Design review of an antibody Fv against a DUF7674 protein

The binder covered a mostly helical surface of its target, a DUF7674 domain-containing protein from an Alphaproteobacteria bacterium. The heavy chain (HC) lay mainly along a helix near the target's N-terminus, where a tyrosine and a leucine sat among small hydroxyl-bearing and acidic side chains. The light chain (LC) reached a neighbouring helix that presented a lysine and another tyrosine.

Target sequence: MIDREYFISTILSEFPEFLEFWQEHLRYWDGEVRTVGIDVSAFSSFVISEISNMSKEKRQCVFALVEKSLNYGTEDIKAAVATQFLENLLNAESAKKIKAEDFIDFLQPESRKYCEAWDNFTGIKNN

Starting Fv: VH: QVQLVQSGAELKKPGASVKLSCKASGYTFYNAYDSWVKQATGQGLEWIGEIFPLVGATYYNEKFKGRATLTADKSTSTAYMELRSLRSEDSAVYFCARNRFSEGFYIWGTGTTVTVSS VL: DIQMTQSPSSLSASVGDRVTITCKASDHILHTYAWYQQKPGQAPRLLISGDGSLATGVPSRFSGSGTGKDYTLTISSLQPEDFATYYCQQSFLYPFTFGGGTKVEIK

Here is the predicted structure of the unmutated complex.
Amino acid sequence: MIDREYFISTILSEFPEFLEFWQEHLRYWDGEVRTVGIDVSAFSSFVISEISNMSKEKRQCVFALVEKSLNYGTEDIKAAVATQFLENLLNAESAKKIKAEDFIDFLQPESRKYCEAWDNFTGIKNN
Amino acid sequence: QVQLVQSGAELKKPGASVKLSCKASGYTFYNAYDSWVKQATGQGLEWIGEIFPLVGATYYNEKFKGRATLTADKSTSTAYMELRSLRSEDSAVYFCARNRFSEGFYIWGTGTTVTVSS
Amino acid sequence: DIQMTQSPSSLSASVGDRVTITCKASDHILHTYAWYQQKPGQAPRLLISGDGSLATGVPSRFSGSGTGKDYTLTISSLQPEDFATYYCQQSFLYPFTFGGGTKVEIK
């Protein structure tokens, strides 16, 4: 099972530049309860800020981890990756902070299914 | 240049424990996974488990659960594997290796031979 | 557990031959695989990972490919230093698993 510890550890391993961001995130929340969603949202903020400068290999890595987490995560990780990563990307794209071409071709099957269902639920696709 | 230097050969009796070390040289010890792999004589490779030293997260192959314990000491850049309740089938070379999700096991230690005999 | 079924278990070939080793995963591994070379008395050495990328210092005569669950290591022109045992591996799901190995002997 993919838990919060594995998710964050693997990101820290793959993205050395995320370490400073993560340490600041921990300092900001010092003394507070951090949900899994809060921690996953730290990573989605990092990706949104960096995705236009990421190599294809790094983007592939991000979305492979996300897909693995959707399929094999604990219930809280599955929920957080869906709501605090995939929805955050879609909202950032709608707000023009990132472009669809930055990520759309890297979505794996379950991630793509979720994003399509989200668009249908919100009605964005019909507008 | 990163190298993984493993502790020396061990001769043990059944029922004993052994603690193997794997010392990394370089600055990057704590930000990658350290895996442990068993290779019995004339046999293939079997993954035991891994540790992420920065956080201390550990993950084990069920076959070794309850007998293997992985630890790391960031101050000495050393990972450890303790294997308890040794049996003759635990006789093998034990490798440590560094790995990342995207890169596989890209650095391997030299291996430590453990011999378990009565 | 994801099983990695590797074939053949051994082969003999001449210098200059093209050698192909195959590995079949029992389930999808989303490009998280690797090939290793191991010479007698030595630790394994990474050859190929992920999308078929060669590890640093690996000669271009080595290549990896695969679709779905079927993965192939190819040595385009076998050299004397390629005498070794080769292993495939998945690192997608715990426990990580290796193929049974292929011993390549040069005549």

All structures and changes in binding came from computation, and none was measured. Residues are numbered sequentially along each chain. Each variant was made from the working design, meaning the best design up to that point, and was compared with it.

In the starting model, HC Y33, F52 and Y59 lined the target's N-terminal helix from Y6 to S13. HC R100, F101 and S102 of CDR-H3 gathered around target E14, with the phenylalanine reaching across to the neighbouring helix. In CDR-L3, LC F92 met target K68 and Y72, LC L93 met target Y72, and LC Y94 met target Y6.

1. LC L30R, in CDR-L1, ranked far lower than the starting design. The leucine had only grazed target E67 and Q108, and the arginine kept no consistent contact with the target. A positive charge near a glutamate could in principle have formed a salt bridge, but none appeared. The loss of such light contacts did not explain the size of the drop, and the leucine was retained.

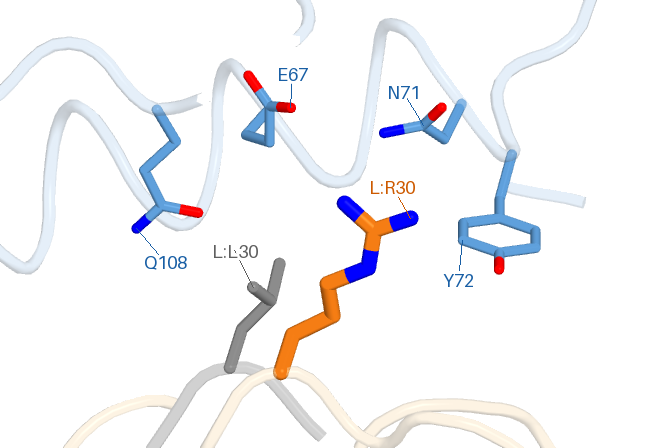
LC L30R is shown near target E67, N71, Y72 and Q108, with the old side chain in gray, the new one in orange and target residues in blue. In every panel, a dashed line is a polar contact in that particular model; the text follows the consensus of the predictions, so the two can differ.

2. HC Y30R + HC F52Q, in CDR-H1 and CDR-H2, gave a far poorer predicted binder. HC Y30 had made no lasting contact, whereas the ring of HC F52 had covered target S9, L12 and S13. The variant could not be placed reliably on the target, so its new contacts were unknown. Replacing a broad hydrophobic ring with a flexible amide was a plausible cause, but its effect could not be separated from that of the arginine. Neither mutation was kept.

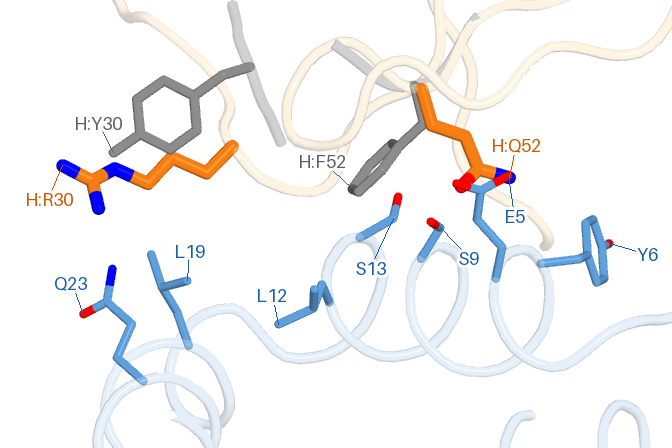
HC Y30R + HC F52Q is shown laid onto the earlier design's pose, with target residues including S9, L12, S13 and L19.

3. HC Y33W, in CDR-H1, ranked higher. The tyrosine had rested against target Y6 and hydrogen-bonded to the side chain and backbone of target T10. Tryptophan gave up those bonds and spread across target Y6 and S9, while HC Y59 gained a hydrogen bond to target D3. Wider aromatic cover of the helix, perhaps helped by that new bond, appeared to be worth more than the tyrosine's polar contacts. This variant became the working design.

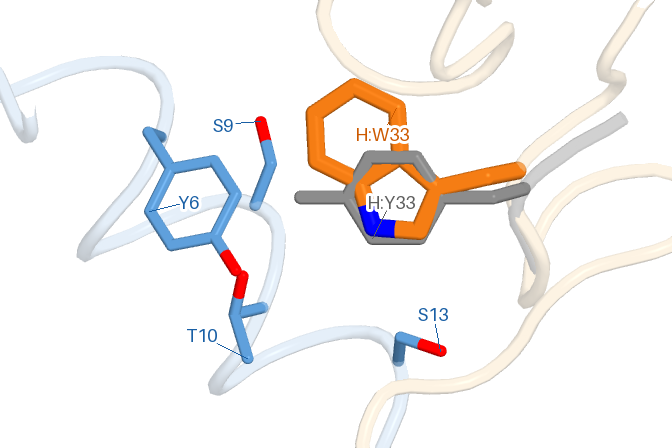
HC Y33W is shown beside target Y6, S9, T10 and S13.

4. HC F101V + LC L93D, in CDR-H3 and CDR-L3, was expected to reduce affinity. HC F101 had bridged the helices, touching target T10 and E14 on one and C61, A64 and L65 on the other. Valine kept only the backbone hydrogen bond to target E14. At LC 93, leucine had lain against target Y72, whereas aspartate merely brushed target M1 and K68. A backbone hydrogen bond from HC N31 to target S13 also disappeared. Both mutations removed nonpolar contact, so either could have been responsible, and both were discarded.

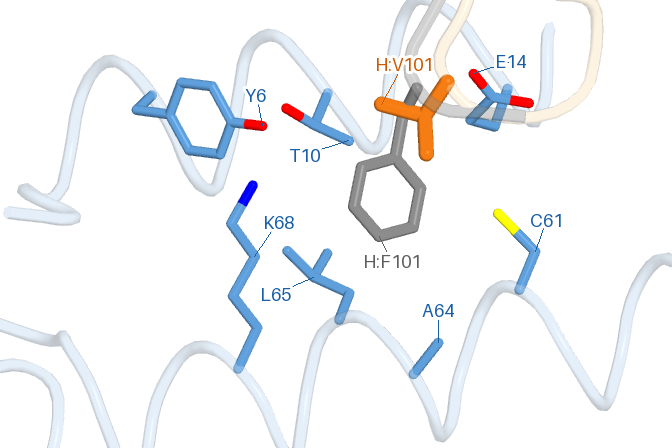
HC F101V is shown among target Y6, T10, E14, C61, A64, L65 and K68.

5. HC F101L produced a better predicted binder. Leucine touched less of the target than phenylalanine had, but it still spanned the helices at target T10 and C61 and preserved the backbone hydrogen bond to E14. Elsewhere, HC S102 came against target C61 and LC L30 settled onto target E67 and Q108, although HC N31 lost its backbone bond to target S13. One reading was that leucine was long enough to bridge the site, as valine had not been, yet compact enough to let nearby residues approach. The mutation joined HC Y33W in the working design.

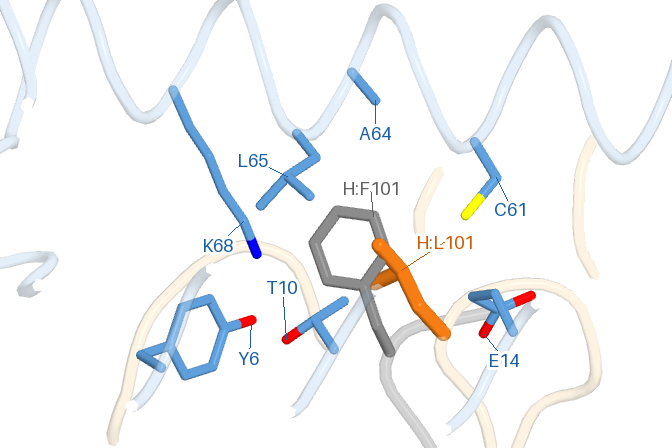
HC F101L is shown with target residues including T10, E14, C61, A64 and L65.

6. LC Y94L, in CDR-L3, left the ranking essentially unchanged. Leucine lay against target Y6 as the tyrosine had. HC L101 gained contact with target E14 and LC D27 formed a hydrogen bond to target Y72, while HC V55 parted from target E5 and LC L30 from target Q108. The position seemed to need neither a hydroxyl nor a ring, provided the side chain still reached target Y6. The working design kept its tyrosine.

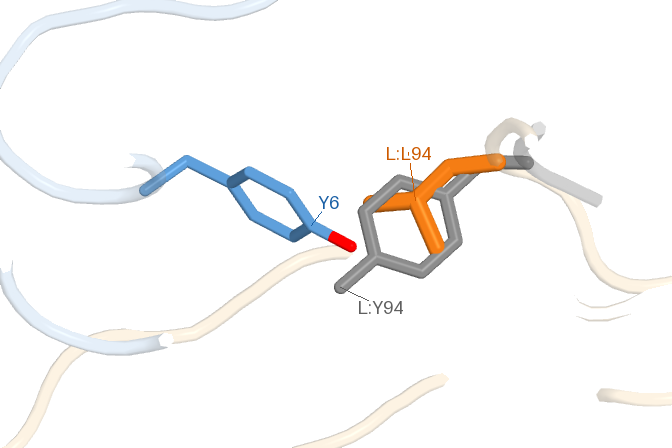
LC Y94L is shown next to target Y6.

7. With HC Y59I, in CDR-H2, the design ranked far worse. The tyrosine had rested on target Y6 while hydrogen-bonding to that residue's backbone and to target D3. Isoleucine retained the nonpolar contact, but its side chain could make no hydrogen bonds. Contacts from HC V55 to target E5 and from HC L101 to target T10 were lost as well. Hydrophobic bulk alone was apparently insufficient at this end of the helix, and the tyrosine stayed.

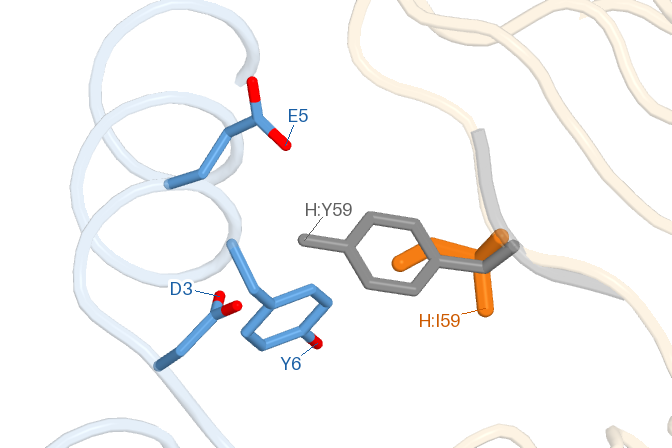
HC Y59I is shown beside target D3, E5 and Y6.

8. HC V55R, also in CDR-H2, ranked about level with the working design. Valine had touched only target E5. Arginine stretched along target E5, I8, S9 and L12, forming a salt bridge with E5 and a hydrogen bond to S9, and HC L101 gained contact with target E14. The richer interface brought no clear predicted benefit, possibly because desolvating and immobilising a long charged side chain cost as much as it returned. The mutation was not carried forward.

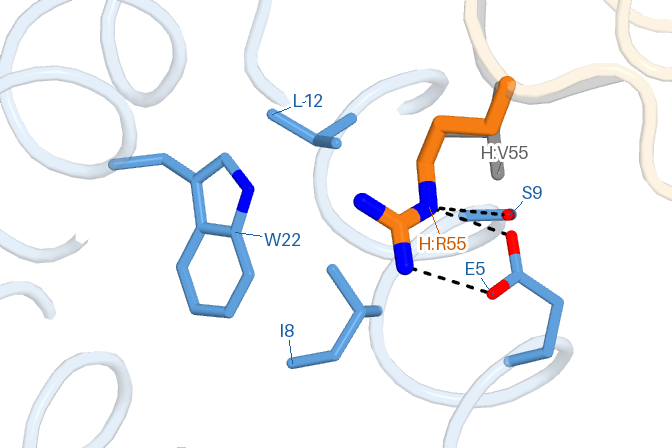
HC V55R is shown with target E5, I8, S9, L12 and W22.

9. LC F92N, in CDR-L3, was inferior by the score. Like phenylalanine, asparagine lay against target K68 and hydrogen-bonded to it through the binder's backbone. The only contact lost was between LC L30 and target Q108, so the contacts explained little. A large ring may have covered the aliphatic stem of the lysine better than a small amide could. Phenylalanine was retained.

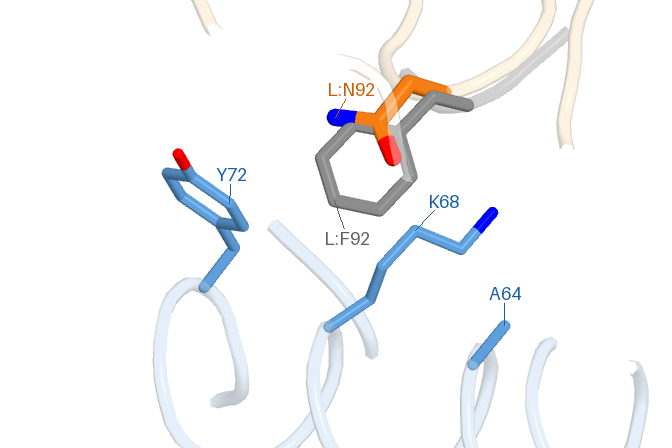
LC F92N is shown near target A64, K68 and Y72.

10. HC V55E made no appreciable difference to predicted binding. The side chain exchanged valine's contact with target E5 for one with target L12. HC L101 again reached target E14, and LC D27 hydrogen-bonded to target Y72. Since valine, arginine and glutamate all ranked alike, HC 55 appeared to be a tolerant position with little preference for charge, despite the acidic target residue nearby. The working design stayed as it was.

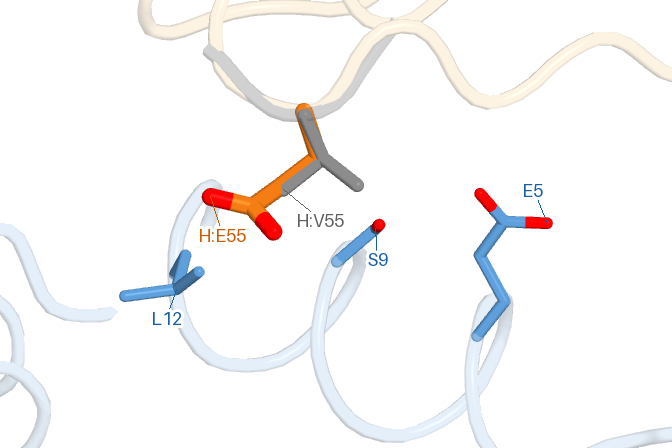
HC V55E is shown beside target E5, S9 and L12.

11. HC N31L + LC L93N, in CDR-H1 and CDR-L3, ranked far lower. HC N31 had only skimmed target L12 and S13, and the leucine instead reached target L19. At LC 93, asparagine maintained the contact with target Y72. LC S91 gained a backbone hydrogen bond to target K68, while HC L54 lost its contact with target L12. These modest changes did not readily account for so large a fall, and neither mutation could be blamed alone. The pair was set aside.

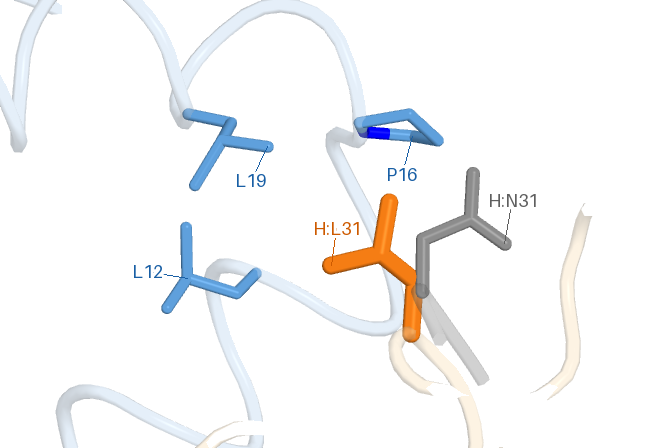
HC N31L is shown near target L12, P16 and L19.

12. HC Y59T was expected to reduce affinity sharply. Threonine made no persistent contact with the target, forfeiting the tyrosine's hydrogen bonds to target D3 and the Y6 backbone along with its ring contact to Y6. HC L54 also came away from target L12. Taken with the isoleucine result, this suggested that the site needed a polar group held at the end of a long, rigid ring, and that a hydroxyl on a short side chain was no substitute. HC Y59 remained in place.

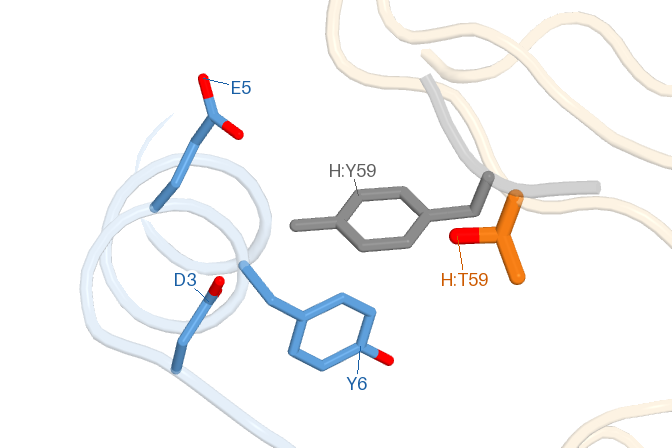
HC Y59T is shown with target D3, E5 and Y6.

13. HC F52Q + HC L101V was a far poorer predicted binder. In CDR-H2, glutamine still touched target S9 and made a hydrogen bond to S13, but lost the ring's cover of L12 and S13. In CDR-H3, valine kept the backbone bond to target E14 without reaching T10 or C61. HC V55 also left target E5, and HC S102 left target C61. The new hydrogen bond apparently could not offset the thinner hydrophobic contact. Each mutation had already appeared in a lower-ranking pair, but neither had been isolated, and neither was kept.

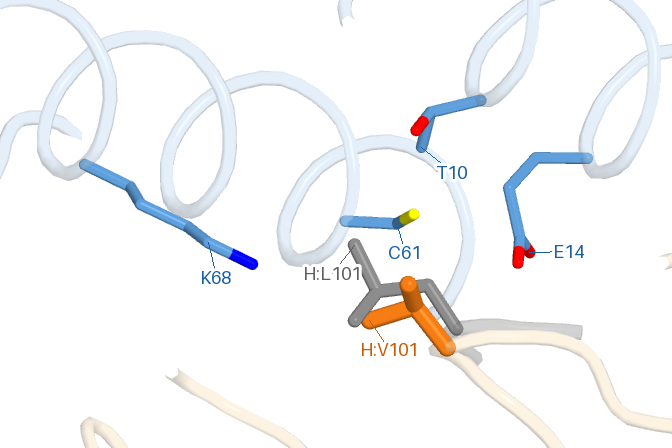
HC L101V is shown among target T10, E14, C61 and K68.

14. LC L93N + LC Y94F, adjacent in CDR-L3, ranked better. The direct partners were unchanged, with LC 93 against target Y72 and LC 94 against target Y6. Around them, HC Y59 added contact with target D3, HC L101 reached target L65 and LC D27 hydrogen-bonded to target Y72, while LC F92 lost its backbone bond to target K68. The gain may have come from a small adjustment in how both chains sat, and it could not be assigned to either mutation. LC L93N had also been part of variant 11, which showed the risk of judging a mutation from one pairing. Both mutations entered the working design.

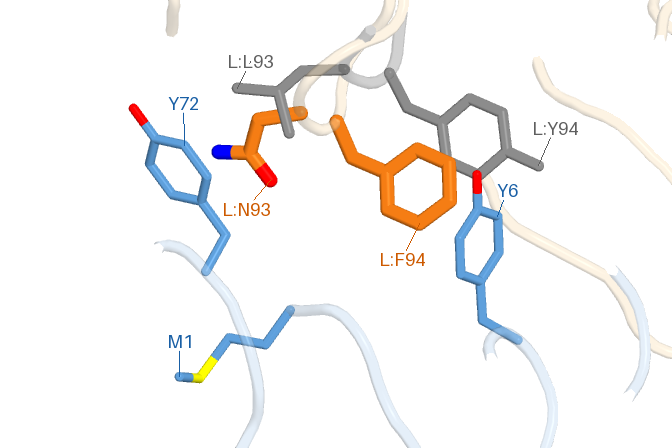
LC L93N + LC Y94F is shown with target M1, Y6 and Y72.

15. HC N31L + LC T32L, in CDR-H1 and CDR-L1, ranked on a par with the working design. HC 31 traded a glancing contact with target S13 for a firmer one with L19. LC 32, previously at the fringe of target A64 and K68, came to rest on A64. Against those gains, HC L54 lost target L12 and LC F92 lost target E67, so the changes may have cancelled. This variant contained both mutations of variant 11 without a similar fall, suggesting that their effect depended on the surrounding residues. The pair was not adopted.

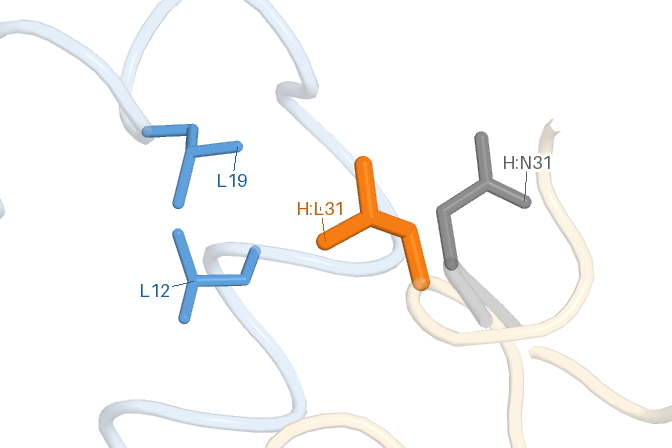
HC N31L is shown beside target L12 and L19.

16. LC F94I ranked lower. Phenylalanine had sat firmly against target Y6, which isoleucine scarcely reached. Leucine had held that contact and matched tyrosine in an earlier working design, so shape and reach were a likelier explanation than the loss of aromaticity. Isoleucine branches closer to the backbone and may have placed less of its bulk near the target's ring. Phenylalanine was kept.

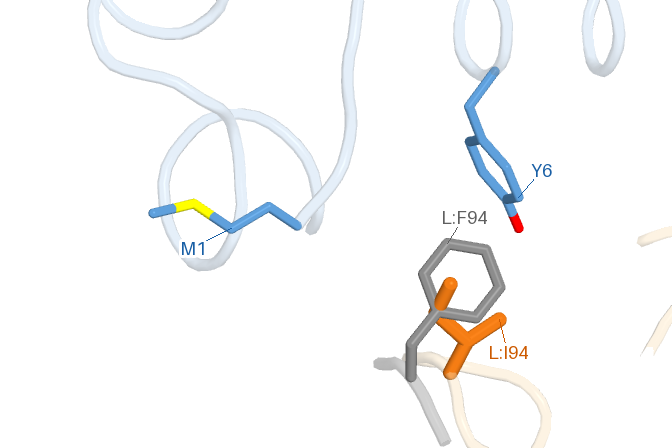
LC F94I is shown next to target M1 and Y6.

The best design overall was variant 14, which carried HC Y33W + HC F101L + LC L93N + LC Y94F. It ranked far higher than the starting Fv, and its interface was predicted with confidence.

Final Fv: VH: QVQLVQSGAELKKPGASVKLSCKASGYTFYNAWDSWVKQATGQGLEWIGEIFPLVGATYYNEKFKGRATLTADKSTSTAYMELRSLRSEDSAVYFCARNRLSEGFYIWGTGTTVTVSS VL: DIQMTQSPSSLSASVGDRVTITCKASDHILHTYAWYQQKPGQAPRLLISGDGSLATGVPSRFSGSGTGKDYTLTISSLQPEDFATYYCQQSFNFPFTFGGGTKVEIK

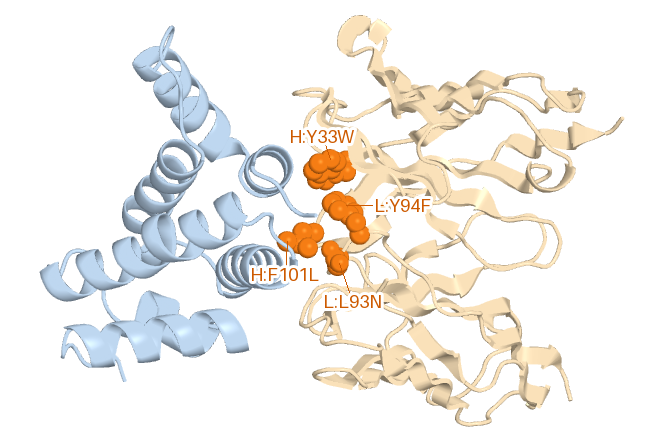
The whole final complex is shown with the target in pale blue, the binder in pale orange and the side chains that differ from the start as orange spheres.

The predictions favored aromatic cover along the target's N-terminal helix. Tryptophan at HC 33 lay over target Y6 and S9, and phenylalanine at HC 52 over target S9, L12 and S13, although the latter was only ever changed alongside another residue. The clearest preference was for tyrosine at HC 59, which combined ring contact with hydrogen bonds to target D3 and the Y6 backbone. Between the helices, leucine was preferred at HC 101, where it finally touched target T10, C61, L65 and K68. The flanking HC R100 and S102, never varied, supplied hydrogen bonds to target S13 and E14.

On the light chain, the predictions favored phenylalanine at LC 92, against target E67, K68, N71 and Y72, and a ring or leucine at LC 94 that reached target Y6. The best-ranked combination was asparagine at LC 93 with phenylalanine at LC 94. Leucine suited LC 30, beside target E67, Q108 and P109.

The predictions argued against isoleucine or threonine at HC 59, arginine at LC 30, asparagine at LC 92 and isoleucine at LC 94. Glutamine at HC 52, valine at HC 101 and aspartate at LC 93 were also suspect, on the weaker evidence of paired mutations. Charge at HC 55 was tolerated but brought no clear gain, even with a salt bridge. Overall, predicted binding was best served by well-fitted aromatic and aliphatic side chains, with the hydrogen bonds around target D3 and E14 left intact.